Target, probable uroporphyrin-III C-methyltransferase: MNYEIVLKRVYSAFEEDDGARVLVDRLWPRGKERASLALTDWYRDAAPSSSLRRDYHQDKISEASFQARYRLELKESDDALLPLMRYARQGKLTLLTASRQLDHSHLPILREAVLGALDLEDRADQEPASSPCFLNSSSKGSE

Starting minibinder: MELVKEVSKNGVTFRIIKILDENGEVESLDVIADVKENGEERIFRRSFPAHLAKFHEPAVRSFLRKFGLRRLAKKKGVFEEILQ

The predicted pose of the binder on its target:
Amino acid sequence: MNYEIVLKRVYSAFEEDDGARVLVDRLWPRGKERASLALTDWYRDAAPSSSLRRDYHQDKISEASFQARYRLELKESDDALLPLMRYARQGKLTLLTASRQLDHSHLPILREAVLGALDLEDRADQEPASSPCFLNSSSKGSE
Amino acid sequence: MELVKEVSKNGVTFRIIKILDENGEVESLDVIADVKENGEERIFRRSFPAHLAKFHEPAVRSFLRKFGLRRLAKKKGVFEEILQ
Repeated sequence: MNYEIVLKRVYSAFEEDDGARVLVDRLWPRGKERASLALTDWYRDAAPSSSLRRDYHQDKISEASFQARYRLELKESDDALLPLMRYARQGKLTLLTASRQLDHSHLPILREAVLGALDLEDRADQEPASSPCFLNSSSKGSE
Repeated sequence: MELVKEVSKNGVTFRIIKILDENGEVESLDVIADVKENGEERIFRRSFPAHLAKFHEPAVRSFLRKFGLRRLAKKKGVFEEILQ
């Protein structure tokens, strides 16, 4: 249950071992053709809403406020993480953004949310099933 | 609509279907469970974004969790098959 999720700027060089390369921005990177980015997917539904992104870039809210509101947006989007969770289960997932500073972008929070959602799903899959209807041994589930 | 998978065992039927728009494009991926147990029938249905039409496993996992059907699916012997 170890997942590898890496963050990169969309302008960083393609690496063969990037795995699934998924752009998670609502706006397309200016001046780039899709083929040049070697994207597996352009997935906008998990990116910050346009209003939240605008408020942050206009300095109307702090970074802490942006982070808190983005976490809330991810919690309120029932199915938004599902495609990213699938990519992460299949191998390395590289999340991409056009943002200048990865550490101050939405991607660290998104990675945290995807990892958390995977953990919750994996823990639920470990719940024990009632099993003792199998009668091949003397251990007795139906006692 | 287009059937992706149907699994029926031990009184439970799961259907995973693509819902198509008027142009034949996928509008949604729907997961449906029909559960017949203890003289009752319960039907569960949820639509997922079209993005998931390529691989239904994440939608089915979310569906089972949301409706509390994971344990039932394992008990009825369909859990692994509906995720494939």

All structures and binding outcomes described here were predicted by computer, not measured.

The first candidate changed binder His51 to Tyr, Ser62 to Tyr and Arg70 to Ile. It was a better predicted binder and became the baseline. The starting design had no reliable placement on the target. Now Tyr51 hydrogen-bonded to target Tyr43 and lay against Asp45 and Pro83, Tyr62 hydrogen-bonded to target Asp78 and touched Leu82, and Ile70 met target Ala124. Tyrosine plausibly suited these mixed polar and nonpolar patches, though no replacement could be credited individually.

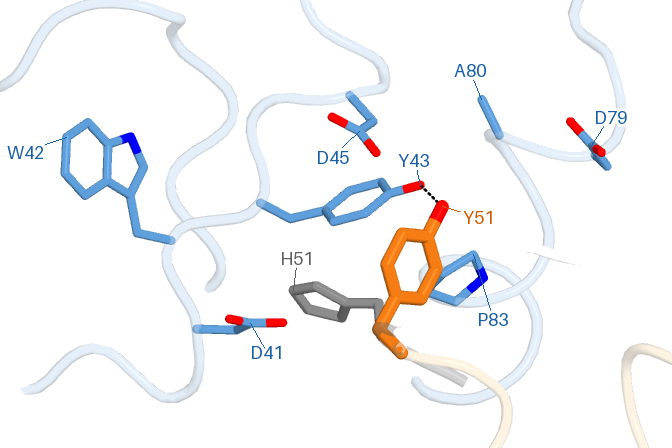
Binder His51 to Tyr near target Tyr43, Asp45 and Pro83, with the old side chain gray, the new one orange and target residues blue. These views use one predicted model apiece and draw its polar contacts as dashes; the text goes by what most predictions agree on, which may be fewer bonds.

The next candidate changed Phe55 to Glu and Arg61 to Asn. Predicted binding was far weaker, with no dependable docking. Loop residue Phe55 had rested on target Arg86, while Arg61, in helix 2, had formed a salt bridge with target Asp125. Either loss could have been responsible.

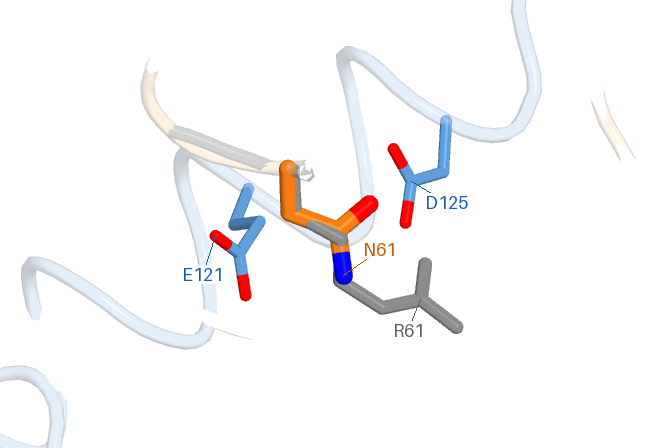
Binder Arg61 to Asn, overlaid on the baseline pose, near target Glu121 and Asp125.

Pro58 to Glu came with Arg71 to Val. The modelled interface improved, and both were kept. Pro58 had simply touched target Arg86; Glu58 paired with its charge and also reached target Leu82. In helix 3, position 71 exchanged target Ala129 for Glu127, Ser131 and Cys133. The binder shifted, bringing Phe55 onto target Pro83 but costing Tyr51 its hydrogen bond.

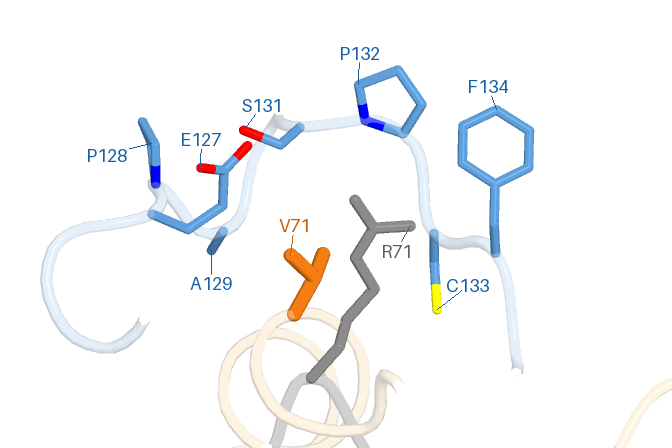
Binder Arg71 to Val near target Glu127, Ala129, Ser131 and Cys133.

Val71 to Leu, tried alone, gave a poorer predicted binder. Leucine met target Phe134 instead of valine's partners, and binder Lys75 lost its hydrogen bond to the backbone of target Ser131. The shorter valine, which stayed, probably fitted this target loop more closely.

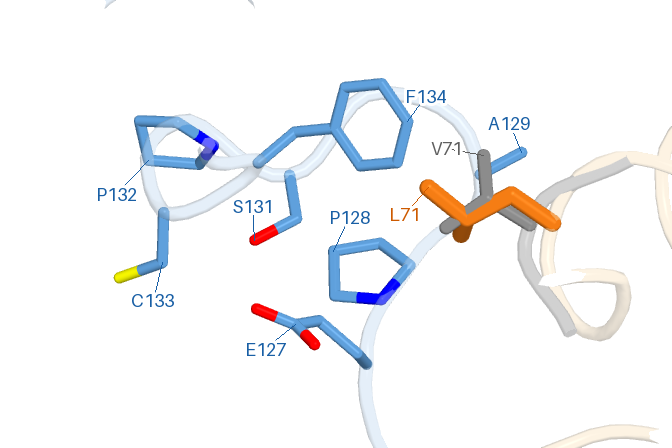
Binder Val71 to Leu near target Ser131, Cys133 and Phe134.

With Tyr51 to Val and Arg61 to Asn, the modelled interface deteriorated sharply. The candidate could not be placed with confidence. Valine lacked the ring that had lain against target Tyr43 and Asp45, and neutral asparagine could not reproduce the salt bridge to target Asp125.

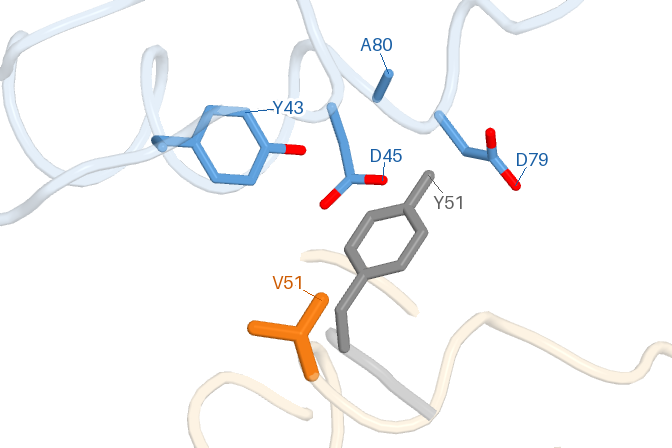
Binder Tyr51 to Val, overlaid on the baseline pose, near target Tyr43 and Asp45.

Another candidate combined Phe44 to Ala, Arg61 to Pro and Leu69 to Phe. It was a much poorer predicted binder, without a settled position. Phe44 and Leu69 had only grazed target Leu135. Proline removed the charge facing target Asp125 and may have distorted helix 2, although the effects were not separable.

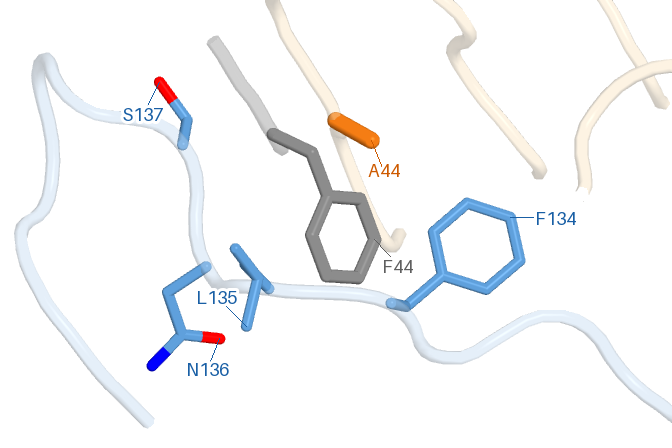
Binder Phe44 to Ala near target Phe134, Leu135 and Asn136.

Arg61 to Glu together with Phe67 to His made predicted binding far weaker. No trustworthy complex emerged. Phe67 had contacted target Ser139, and glutamate at position 61 would be expected to repel target Glu121 and Asp125, the acids that arginine had complemented.

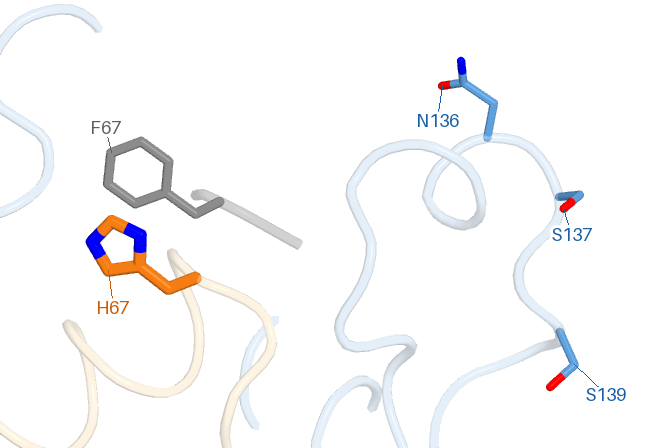
Binder Phe67 to His near target Asn136, Ser137 and Ser139.

Arg46 to Ser, Tyr51 to Ala and Val78 to Leu were tried together. The modelled interface deteriorated greatly, leaving the docking uncertain. Binder Val78 had made no lasting target contact, so the likelier causes were the loss of the Tyr51 ring and of the salt bridge from Arg46, on strand 4, to target Asp79.

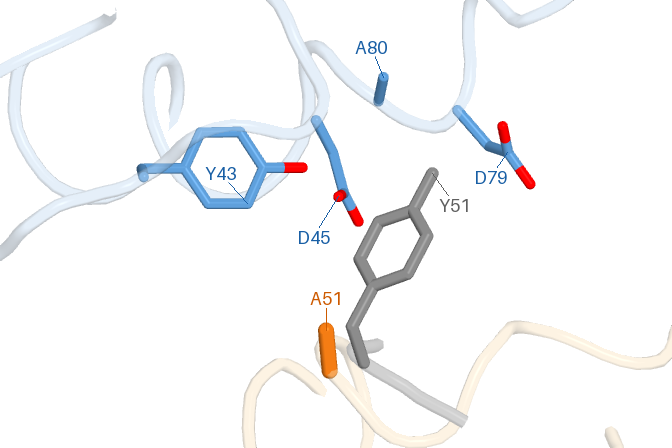
Binder Tyr51 to Ala near target Tyr43, Asp45 and Asp79.

Tyr51 to Arg on its own weakened predicted binding. Arginine hydrogen-bonded to target Tyr43 and formed salt bridges with Asp45 and Asp79, but it did not pack against Tyr43 as tyrosine had, and binder Leu52 lost touch with target Leu82. Packing seemed to matter more here than added charge pairs, and tyrosine stayed.

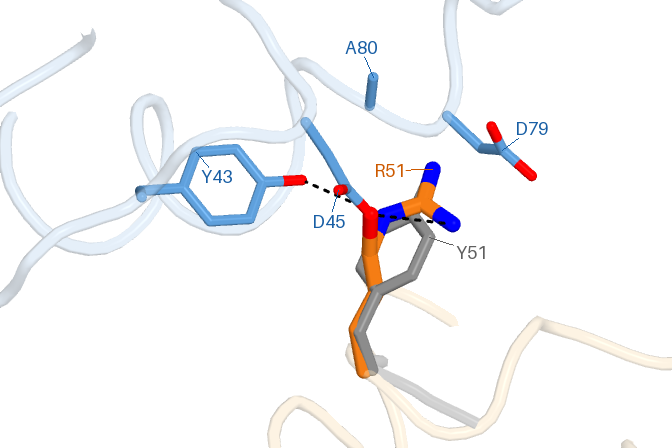
Binder Tyr51 to Arg near target Tyr43, Asp45 and Asp79.

A candidate with Arg46 to Asn and Phe55 to Ile was a far poorer predicted binder. It had no reliable placement. It gave up both the charge paired with target Asp79 and the flat ring covering target Pro83 and Arg86, which branched isoleucine may have imitated badly.

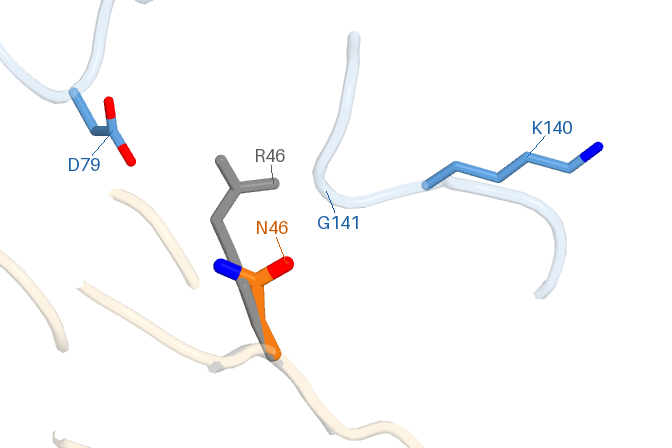
Binder Arg46 to Asn, overlaid on the baseline pose, near target Asp79.

After the single replacement Glu58 to Ile, predicted binding was much weaker and the binder's position became uncertain. Glutamate had touched target Leu82 and formed a salt bridge with target Arg86. Isoleucine offered nonpolar surface but no charge, suggesting that this pairing helped anchor the baseline.

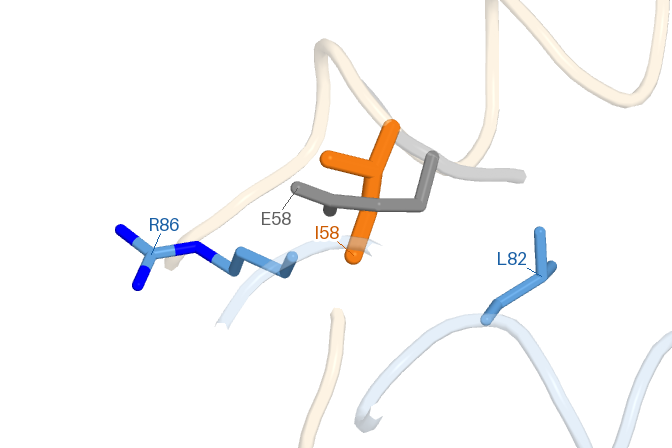
Binder Glu58 to Ile near target Leu82 and Arg86.

Lys54 to Asp with Ile70 to Asn left predicted binding essentially unchanged, and neither was adopted. Position 54 hydrogen-bonded to target Arg86 through its own backbone, which probably explained why a charge reversal was tolerated. Asn70 rested on target Ala124, as isoleucine had.

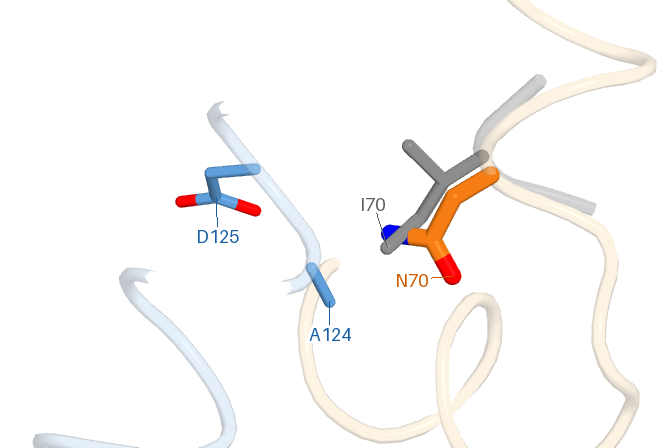
Binder Ile70 to Asn near target Ala124 and Asp125.

Tyr51 to Ala was then paired with Ile70 to Tyr. The modelled interface deteriorated severely, and no convincing arrangement remained. Alanine again removed the ring beside target Tyr43, while the bulky Tyr70 may also have crowded target Ala124.

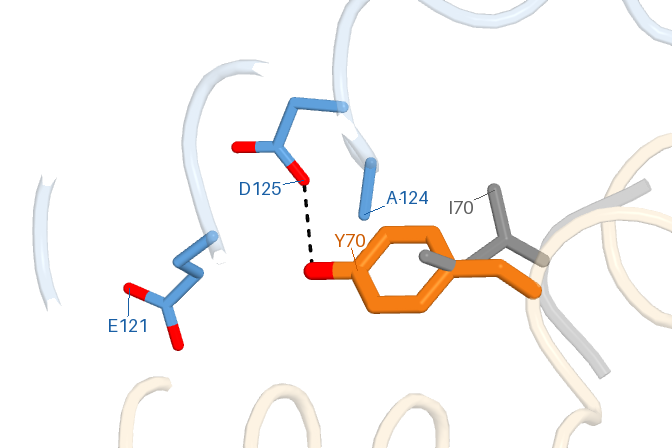
Binder Ile70 to Tyr near target Glu121, Ala124 and Asp125.

His56 to Gln, in helix 2, gave a better predicted binder and was carried forward. Histidine had made no consistent target contact, and glutamine merely brushed target Arg86, so the benefit was probably indirect. Binder Tyr51 left target Asp45, hydrogen-bonded to Asp41 and regained Pro83, while binder Phe55 reached target Tyr87.

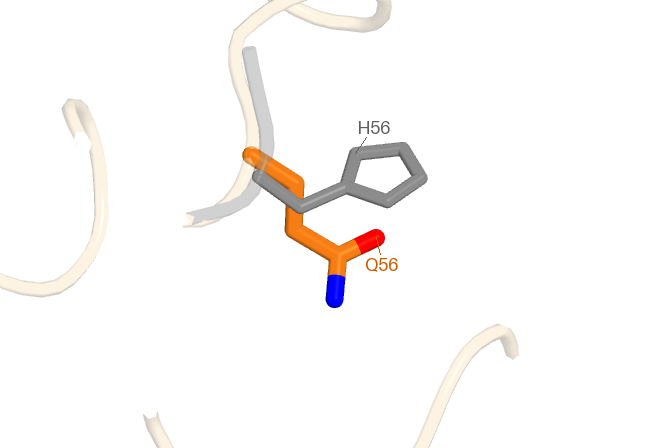
Binder His56 to Gln, with no target residue near enough to be drawn.

With Pro49 to Ser and Val60 to Ala, predicted binding was stronger, and the candidate became the baseline. Loop position 49 traded a faint contact with target Asp79 for one with Asp45, and position 60 had no stable target partner before or after. Binder Arg61 added packing against target Asp125, while binder Leu52 left target Asp79. These small differences did not clearly explain the gain.

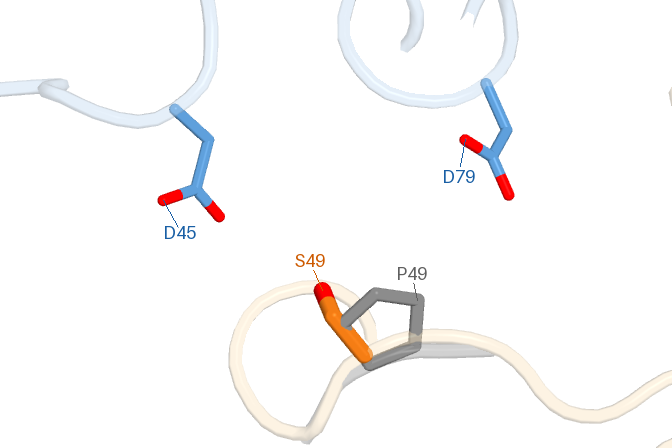
Binder Pro49 to Ser near target Asp45 and Asp79.

Lys54 to Ile, Arg61 to Met and Lys75 to Glu together produced a much poorer predicted binder. The backbone hydrogen bond at position 54 survived, but Met61 only skimmed target Asp125, without a salt bridge, and Glu75 lost lysine's hold on target Ala129 and Ser131. The binder shifted, taking its Arg42 off target Leu135 and its Arg65 off target Leu120 and Ala124.

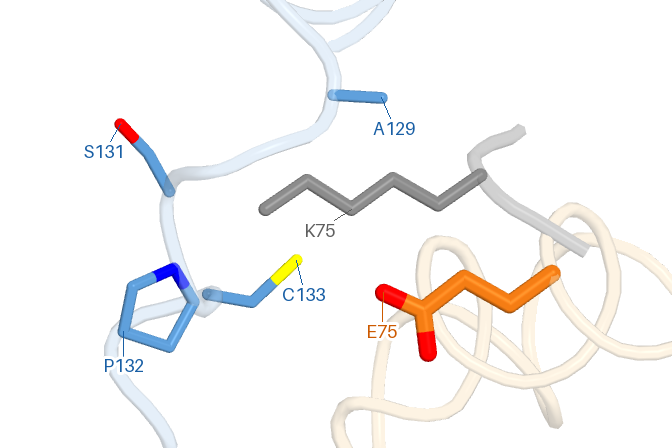
Binder Lys75 to Glu near target Ala129 and Ser131.

The best design, a far better predicted binder than the start, carried Ser49, Tyr51, Gln56, Glu58, Ala60, Tyr62, Ile70 and Val71: MELVKEVSKNGVTFRIIKILDENGEVESLDVIADVKENGEERIFRRSFSAYLAKFQEEAARYFLRKFGLIVLAKKKGVFEEILQ

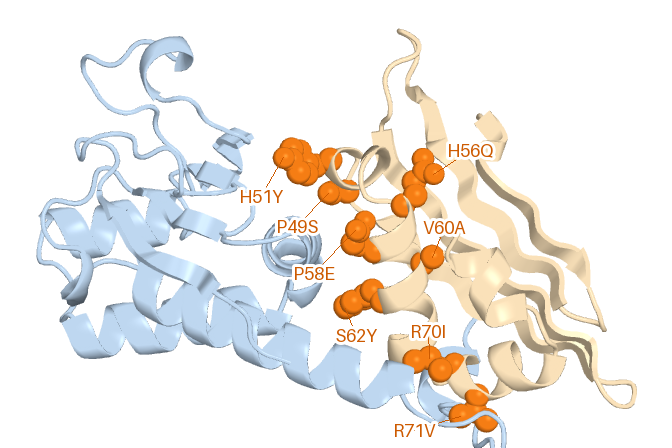
The whole final complex, with the target pale blue, the binder pale orange and side chains that differ from the start as orange spheres.

The predictions favored aromatic rings and complementary charges along the target's helices. Binder Tyr51 met target Asp41, Tyr43 and Pro83; binder Phe55 covered target Pro83, Arg86 and Tyr87; and binder Tyr62 met target Asp78, Asp79 and Leu82. Salt bridges joined binder Arg46, Glu58, Arg61 and Lys66 to target Asp79, Arg86, Asp125 and Asp78, respectively. Against the target loop from Glu127 to Leu135, the favored binder presented a compact Val71 and a nonpolar Leu72, with Lys74 and Lys75 hydrogen-bonding to target backbone.

Single replacements argued against isoleucine in place of the acid at binder position 58, arginine in place of the ring at 51, and the longer leucine at 71. Every candidate that replaced Arg61, Arg46 or Phe55 had far weaker predicted binding, so these appeared worth preserving, although none was changed alone. Positions 54 and 70 seemed more permissive, at least toward aspartate and asparagine, respectively.